Q: One face of this protein asks a binder for several things at once. A strand offers greasy and aromatic surface, the helices and loops beside it carry a cluster of acidic side chains, and threonines, a proline and basic residues fill the gaps. A binder has to cover the greasy part without stranding polar groups, and answer the negative charge without losing shape. The target is a staphylobilin-producing heme oxygenase from Neobacillus, and the binder is an antibody Fv.
The target's sequence: MFYQVRRIVVKEGYSDQVVENFSNRGGLLTTRPGYIGRQILVKKVRRGEEEVMVMVQWESEEDWKNWEKSPEHIAGHKAKPKAEKPDYIVESSHDLYYVKG
The starting VH and VL: VH: EVQLQESGPSLVKPSQTLSLTCSVTGDSVNRNVWSWIRKFPGNKLEYMGYINVDGIKVYHPSLKSRISITRDTSKNQHYLQLSSVTTEDTATYYCANSRAAYWGEGTLVTVSA VL: DIVLTQSPATLSVTPGDSVSLSCRASQSVSKYVHWYQQKSHESPRLLIKYASQSMSGIPSRFSGSGSGTDFTLSINSVETEDFGMYFCQQSNELPFTFGGGTKLEIK

Predicted complex (target, then binder):
Amino acid sequence: MFYQVRRIVVKEGYSDQVVENFSNRGGLLTTRPGYIGRQILVKKVRRGEEEVMVMVQWESEEDWKNWEKSPEHIAGHKAKPKAEKPDYIVESSHDLYYVKG
Amino acid sequence: EVQLQESGPSLVKPSQTLSLTCSVTGDSVNRNVWSWIRKFPGNKLEYMGYINVDGIKVYHPSLKSRISITRDTSKNQHYLQLSSVTTEDTATYYCANSRAAYWGEGTLVTVSA
Amino acid sequence: DIVLTQSPATLSVTPGDSVSLSCRASQSVSKYVHWYQQKSHESPRLLIKYASQSMSGIPSRFSGSGSGTDFTLSINSVETEDFGMYFCQQSNELPFTFGGGTKLEIK
């Protein structure tokens, strides 16, 4: 089991937009060999910046690498240059995890 | 240990809807990928489709207009519905997890007038 | 659709023999081939996933190899419990497809 976890920090009030953007994505990813599923978590906060975690579960790291290198995935990234990042995104990153327990 | 058991009718008339239940023990139906596979007379296997952990369904293209795979977490079951059946749908139907890692016992379904 | 051609269709052997079963894909399926065993009146059992990864509890005499279009399941020193049908399956693209099977039988 392997997880790609994307952490997205947004200005107050914008987490719903991020959730909607990722909730409407299906198609090619969901048919990829080794894809298991996706969960979208919203951090509980009182006020201020909001945080969304998008967790994609894979059978193996190799399955994730094959998706990352696929022409379909690469074409999607070229369609949105970083200079067009929405103003409400404060910070974004991703990390990779292996299941140990 | 995960156990899978198919249940449903053994005989279905042409044009009706075939409905099968897979009962799961030893795992939660919302934590895995759940599949349906059938074996035709003559040992031909067909991967019909699956439901992912996130609830997204992926179907064999030739079945897409007739197939529905669903799940019910409160009963820990997943289901196959195949509409408008013909005699060519006669097969042994298996449920499986993890894109066919572990299979149920299978249930023979005959489509006959 | 990707066609998987298994050969031979039938393989007659004596217990203790070592054998190789072939699965050839009509186009590249990368490593995304899986091997199943089905004994008479039983459900299929997954032996090997992703060409070469043995499932937990599968005897070490079973091994898989290959990538691209040519895949092999090897059984070192066949035991009487190994007789039955063997299927390969690809999961590189939809529809996922199975080979026609190889029957392993006692000579």
What should a reader know before the first mutant?

A: All the structures and binding outcomes discussed here are computational predictions, not measurements. Numbering simply runs along each chain. The starting design has no binding pose that the model trusts, so its contacts can't be listed. It is the first incumbent, the design each mutant must beat.

Q: Begin in CDR-H2. What does VH Val53→Phe do?

A: Neither the old valine nor the new phenylalanine has a contact that can be trusted. The substitution is disfavored by the calculation, and the incumbent stays. Phenylalanine is much bulkier, so a poor fit is a reasonable guess, but no more than that.

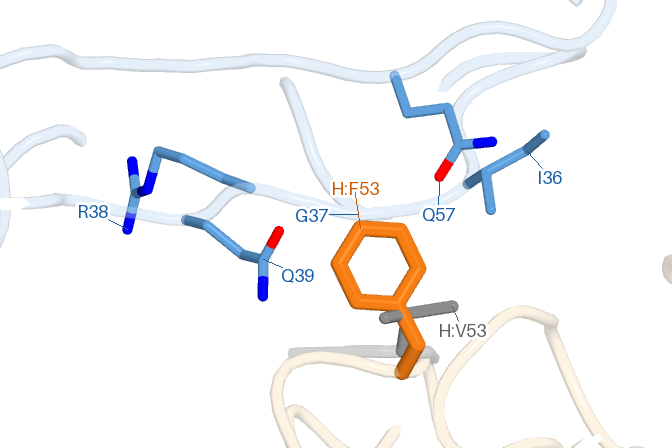
Close-up of VH Val53→Phe, with the old side chain in gray, the new one in orange and target residues, including Ile36, Gly37 and Arg38, in blue. Here and below, any dashes link polar atoms that lie close in one sampled model; the text counts only contacts that most of the models share.

Q: And VH Val58→Ser, in the same loop?

A: Val58 also starts without a reliable contact. This mutant is predicted to bind more weakly than the incumbent, which is kept. Ser58 has no dependable pose either. Serine is smaller and more polar, so lost greasy surface may be the cost.

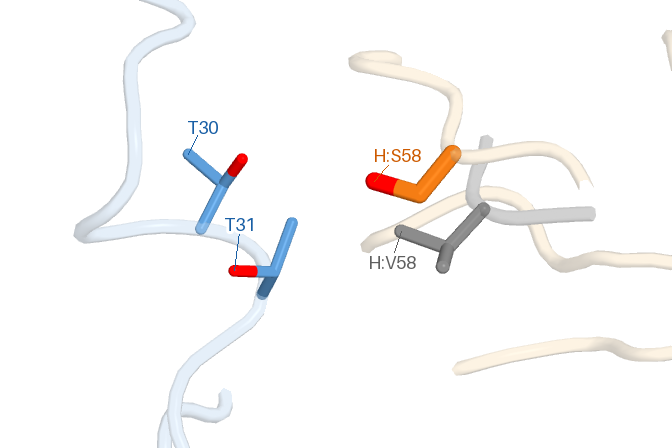
Close-up of VH Val58→Ser near target Thr30 and Thr31.

Q: Now the light chain, with two substitutions together: VL Ser30→Asn in CDR-L1 and VL Leu94→His in CDR-L3.

A: Neither old residue has a trusted contact. The pair is predicted to boost binding, so both substitutions are carried forward in a new incumbent. In its model, Asn30 lightly touches the target's Asn66, while His94 has no lasting contact. Those contacts are too thin to explain the gain or to divide it between the two.

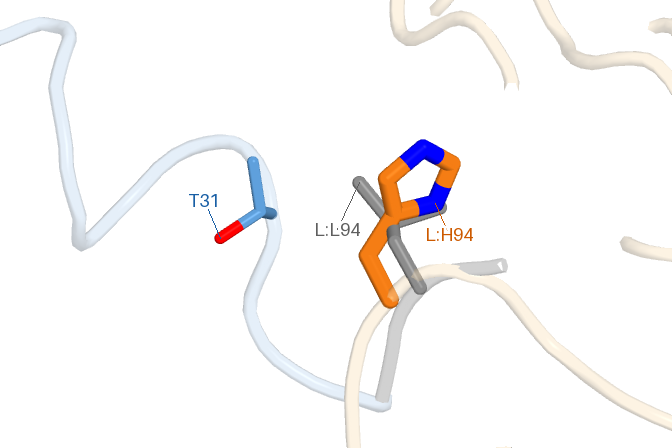
Close-up of VL Leu94→His near target Thr31.

Q: On that incumbent, take VH Val53→Leu with VL Asn30→Tyr.

A: Val53 now has a visible job: its backbone hydrogen-bonds to the backbone of target Ile36, and its side chain rests on the same residue. Asn30 only grazes Asn66. The double mutant is predicted to bind far more weakly, and the incumbent stands. Neither new residue has a reliable pose. Both are larger than what they replace, so crowding is possible, but the pair can't say where.

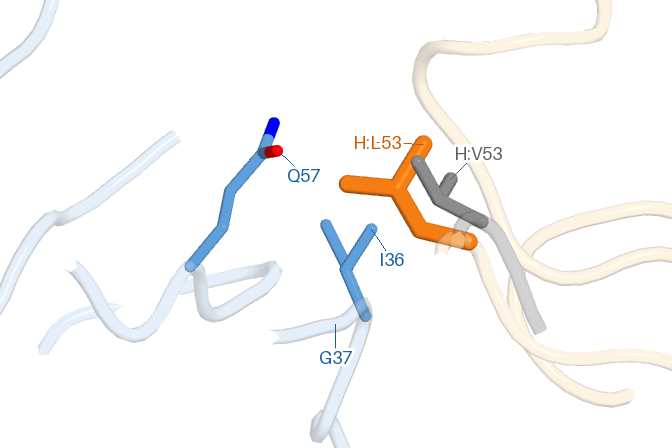
Close-up of VH Val53→Leu near target Ile36, Gly37 and Gln57.

Q: Each chain has a tyrosine at position 50. What about VH Tyr50→Ser with VL Tyr50→Arg?

A: VH Tyr50 lightly touches target Thr30 and Thr31, and VL Tyr50 hydrogen-bonds to Glu59. Replacing both brings a large predicted loss, so neither is kept. No trusted contacts remain. Arginine's charge ought to suit Glu59, so charge alone evidently doesn't rescue this pair, and the contacts don't show which substitution hurts more.

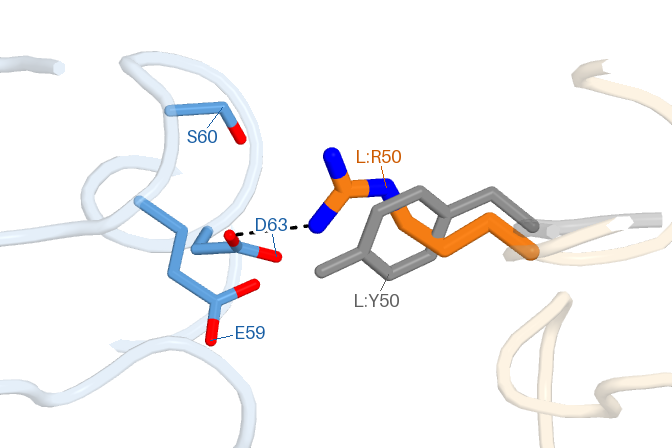
Close-up of VL Tyr50→Arg near target Glu59, Ser60 and Asp63.

Q: Try VL Asn30→Thr by itself.

A: Asn30 makes only that slight contact with Asn66. Even so, the modelled interaction gets much weaker, and asparagine stays. Thr30 has no dependable pose. Because this substitution stands alone, the loss belongs to it. Threonine lacks asparagine's amide, which may matter beside another asparagine, though so faint a contact hardly accounts for so large an effect.

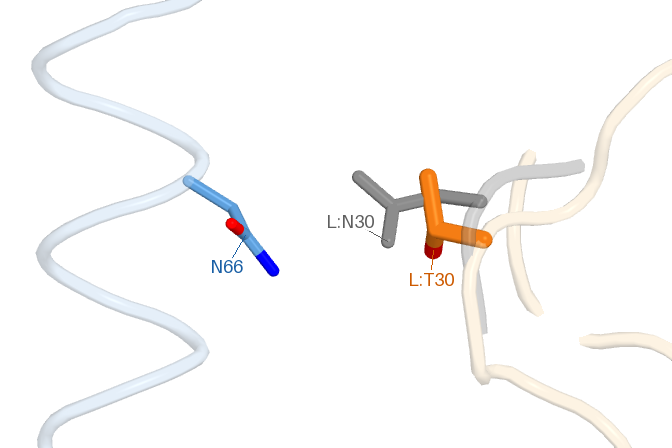
Close-up of VL Asn30→Thr near target Asn66.

Q: Next, VH Ser98→Asp in CDR-H3 with VL Tyr32→Lys in CDR-L1.

A: Ser98 brushes target Glu59. Tyr32 does more, resting on Pro33 and hydrogen-bonding to Asp63 and Asn66. The calculation strongly disfavors the mutant, and the incumbent is unchanged. Neither new side chain is placed with confidence. Aspartate would set a negative charge near Glu59, a plausible source of repulsion, but the loss can't be divided.

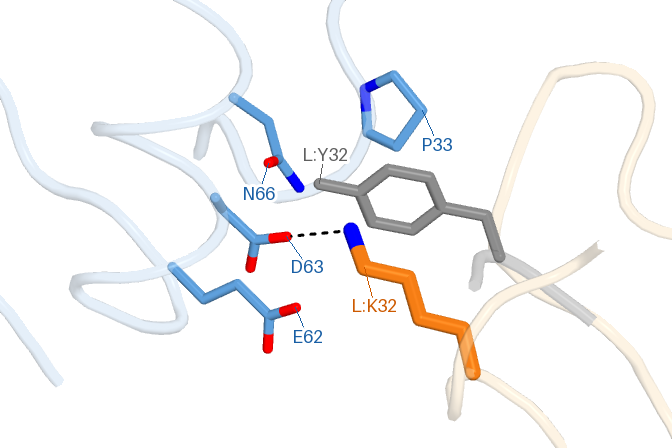
Close-up of VL Tyr32→Lys near target Pro33, Glu62, Asp63 and Asn66.

Q: Three at once: VH Lys57→Thr, VH Ala100→Arg and VL His94→Lys.

A: None of the three old residues holds a steady contact with the target. The triple mutant is nonetheless predicted to bind far more weakly, and all three substitutions are dropped. The new residues have no trusted pose, so the contacts leave this result unexplained.

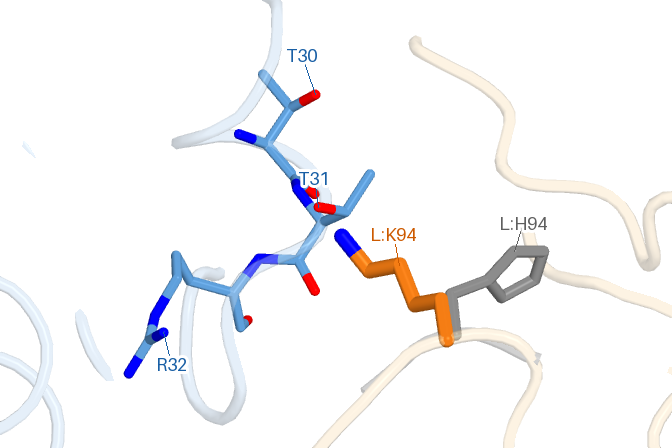
Close-up of VL His94→Lys, with the mutant laid onto the earlier design's pose, near target Thr30, Thr31 and Arg32.

Q: What about two arginines in the light chain, VL Tyr32→Arg and VL Ser91→Arg?

A: Tyr32 has the Pro33 packing and the hydrogen bonds to Asp63 and Asn66, while Ser91 barely meets Pro33. There is a large predicted loss, and the incumbent remains. Neither arginine is placed reliably. Losing the aromatic ring at position 32 is a likely part of the cost, but Ser91→Arg may contribute too.

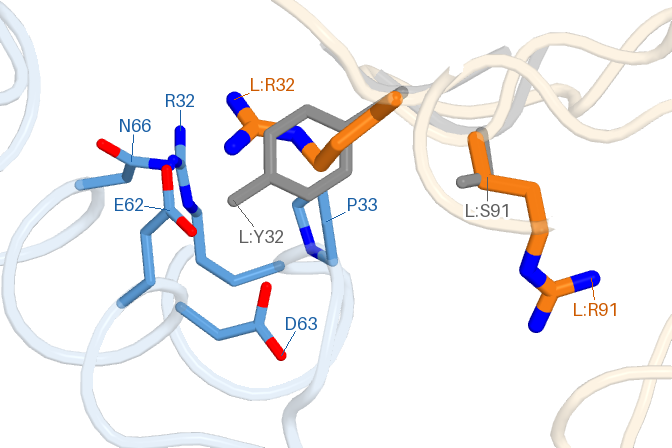
Close-up of VL Tyr32→Arg and Ser91→Arg, with the mutant laid onto the earlier design's pose, near target residues including Pro33, Asp63 and Asn66.

Q: Another triple: VH Tyr50→Asn, VH Arg99→Ile and VL Ser91→Ala.

A: Arg99 is the busiest of these, with a salt bridge to target Glu59 and a side-chain hydrogen bond to the backbone of Tyr35. VH Tyr50 lightly touches Thr30 and Thr31, and Ser91 touches Pro33. Binding is predicted to diminish sharply, so the incumbent holds. No new contact can be trusted. Isoleucine can't replace arginine's charge beside Glu59, a probable though unisolated cost.

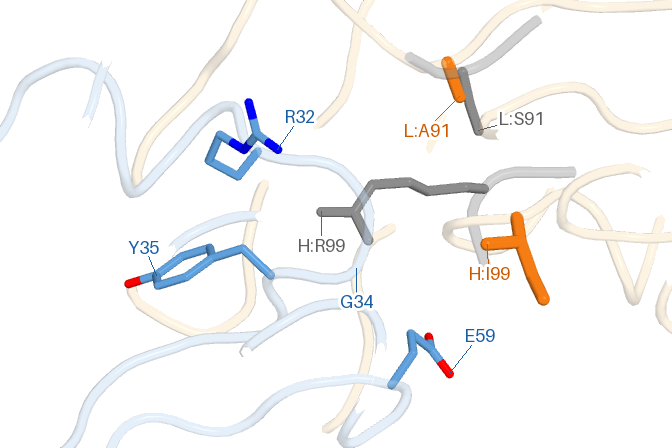
Close-up of VH Arg99→Ile and VL Ser91→Ala near target Arg32, Gly34, Tyr35 and Glu59.

Q: And VH Tyr50→Arg alone?

A: The tyrosine's light contact with Thr30 and Thr31 is what's at stake. This mutant is predicted to bind more weakly, and Tyr50 is retained. Arg50 has no reliable pose. The aromatic ring probably suits the two threonines better than a long charged chain does.

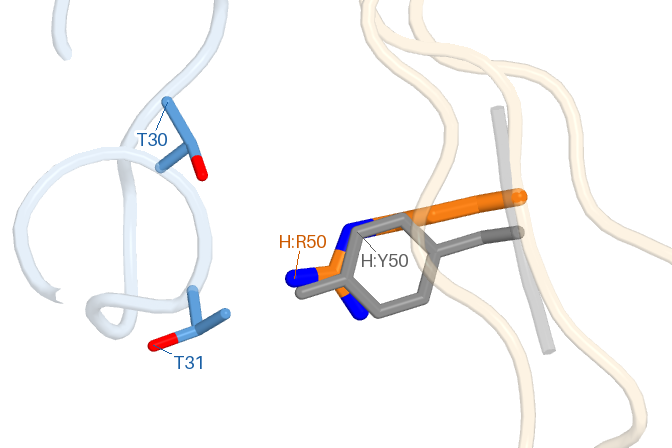
Close-up of VH Tyr50→Arg near target Thr30 and Thr31.

Q: Consider VL Tyr32→Phe, which removes only a hydroxyl.

A: That hydroxyl belongs to a residue that packs on Pro33 and hydrogen-bonds to Asp63 and Asn66. The substitution is strongly favored by the calculation, and Phe32 enters the new incumbent. The ring now lies against Glu62, Asp63 and Asn66. Elsewhere, VH Arg99 gains a salt bridge to Asp63 and packs on Glu59 but loses its bond to the Tyr35 backbone. VH Asp54 now packs on Tyr35, while VH Asn52 and Ile56 lose their packing on Tyr35 and Thr30. Perhaps a ring with no hydroxyl to satisfy settles better here, leaving Asp63 to the arginine.

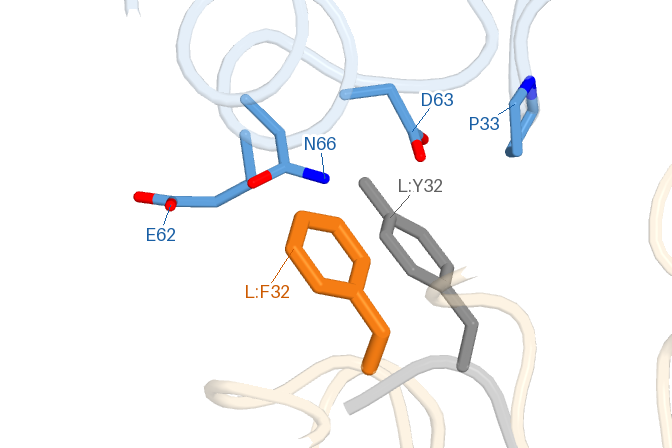
Close-up of VL Tyr32→Phe near target Pro33, Glu62, Asp63 and Asn66.

Q: Now VL Phe32→Tyr, with VL Ser91→Asn and VL His94→Phe.

A: Phe32 packs on Glu62, Asp63 and Asn66, and Ser91 lightly touches Pro33. His94 now packs on Pro33 and hydrogen-bonds to the backbone of Thr31. The modelled interaction gets far weaker, and the incumbent stays. Tyr32 recovers its hydrogen bonds to Asp63 and Asn66, Asn91 still just touches Pro33, and Phe94 packs on Thr31 without a hydrogen bond. VH Arg99 loses its salt bridge to Asp63, a plausible cost, even though VH Tyr50, Asn52 and Ile56 gain contacts.

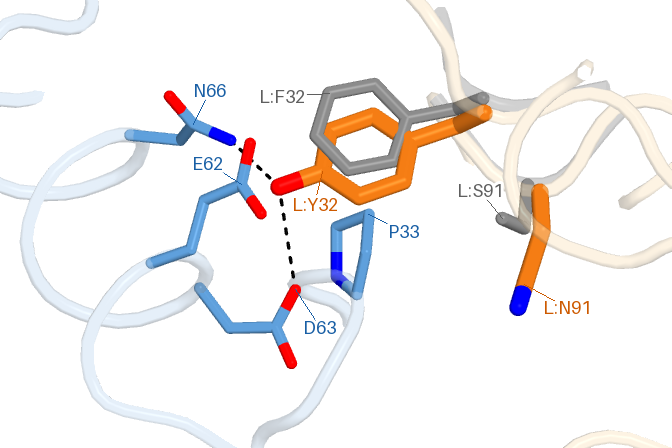
Close-up of VL Phe32→Tyr and Ser91→Asn, with the old binder laid onto the new pose, near target Pro33, Glu62, Asp63 and Asn66.

Q: Then VL Tyr50→Asn with VL Glu93→Leu?

A: Tyr50 both packs on and hydrogen-bonds to Ser60 and Asp63, and Glu93 lightly touches Pro33. The pair is predicted to diminish binding, so neither substitution is adopted. Asn50 only skims Ser60 and Glu62, Leu93 touches Pro33 much as before, and VL Lys31 no longer packs on Glu62. Asparagine is smaller and has no ring, which fits the thinner contact.

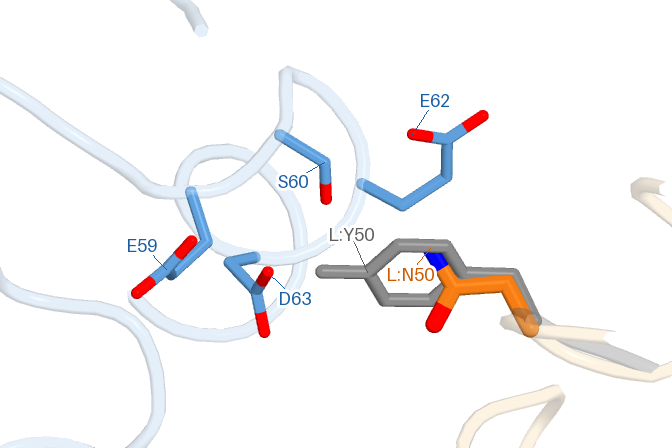
Close-up of VL Tyr50→Asn near target Glu59, Ser60, Glu62 and Asp63.

Q: What does VH Asn97→Arg do alone?

A: Asn97 has no steady contact. The prediction is essentially level with the incumbent, which therefore stays. Arg97 finds no steady partner either, and a charge without a partner would be expected to add little.

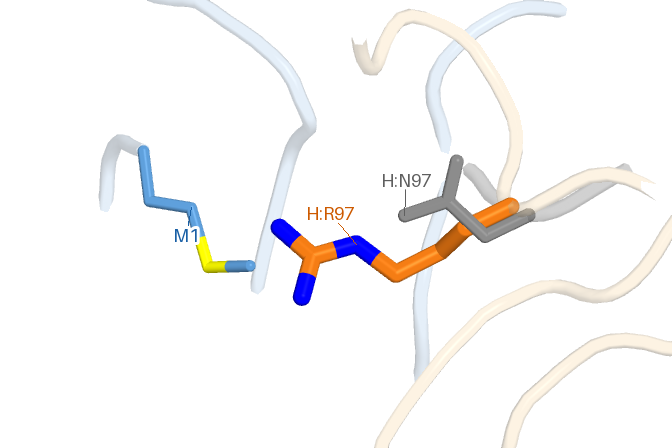
Close-up of VH Asn97→Arg near target Met1.

Q: And VH Asn97→Arg together with VH Ile56→Val and VH Ser98→Pro?

A: Ile56 lightly touches Thr30 and Thr31, Asn97 has no steady contact, and Ser98 hydrogen-bonds to Glu59. The trio is predicted to bind more tightly, and all three are carried forward. Val56 packs on Thr30, Arg97 forms a salt bridge to Glu59, and VH Val53 also reaches Gly37. Pro98 has no steady contact, so the serine's bond is gone. The new salt bridge may make up for it. Arg97 alone changes little, so the gain seems to depend on its company, but which partner matters is unresolved.

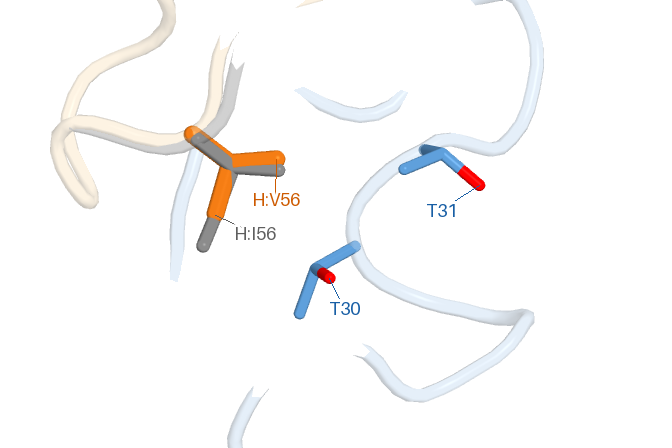
Close-up of VH Ile56→Val near target Thr30 and Thr31.

Q: Which design stands as the overall best?

A: This last one. It is predicted to bind far more tightly than the start, with a confidently modelled interface, and differs by VH Ile56→Val, Asn97→Arg and Ser98→Pro, and VL Ser30→Asn, Tyr32→Phe and Leu94→His.
The final VH and VL: VH: EVQLQESGPSLVKPSQTLSLTCSVTGDSVNRNVWSWIRKFPGNKLEYMGYINVDGVKVYHPSLKSRISITRDTSKNQHYLQLSSVTTEDTATYYCARPRAAYWGEGTLVTVSA VL: DIVLTQSPATLSVTPGDSVSLSCRASQSVNKFVHWYQQKSHESPRLLIKYASQSMSGIPSRFSGSGSGTDFTLSINSVETEDFGMYFCQQSNEHPFTFGGGTKLEIK

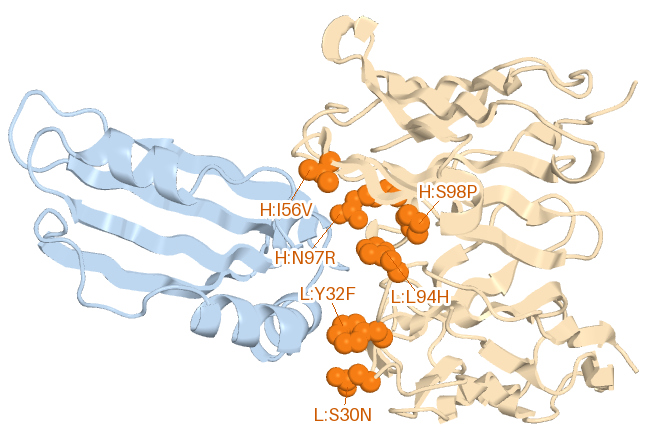
The whole final complex, with the target in pale blue, the binder in pale orange and the side chains that differ from the start as orange spheres.

Q: So what does this target want from a binder?

A: For the strand, the predictions favor a compact, greasy residue at VH 53, where valine meets Ile36 and Gly37. Phenylalanine alone loses there, and leucine loses in a pair. VH Val58 packs on Thr31, and serine is disfavored. VH Tyr50 is worth keeping: arginine alone loses, as do serine and asparagine in company.

For the acidic patch, they favor arginine at VH 99, facing Glu59 and Asp63. Arginine at VH 97 helps only as part of a group.

In the light chain, position 32 wants an uncharged ring, with phenylalanine clearly ahead of tyrosine. Position 50 favors tyrosine against Ser60 and Asp63, and position 30 favors asparagine over threonine. His94 makes useful contacts with Thr31 and Pro33, but its own share of the gain is never isolated.

What to avoid is trading a well-packed ring for charge just because acids are near: lysine or arginine at VL 32, and arginine at VL 50, all appear in mutants with large predicted losses, though always alongside another substitution. A hydrogen bond isn't automatically worth keeping either, as VL Tyr32→Phe shows.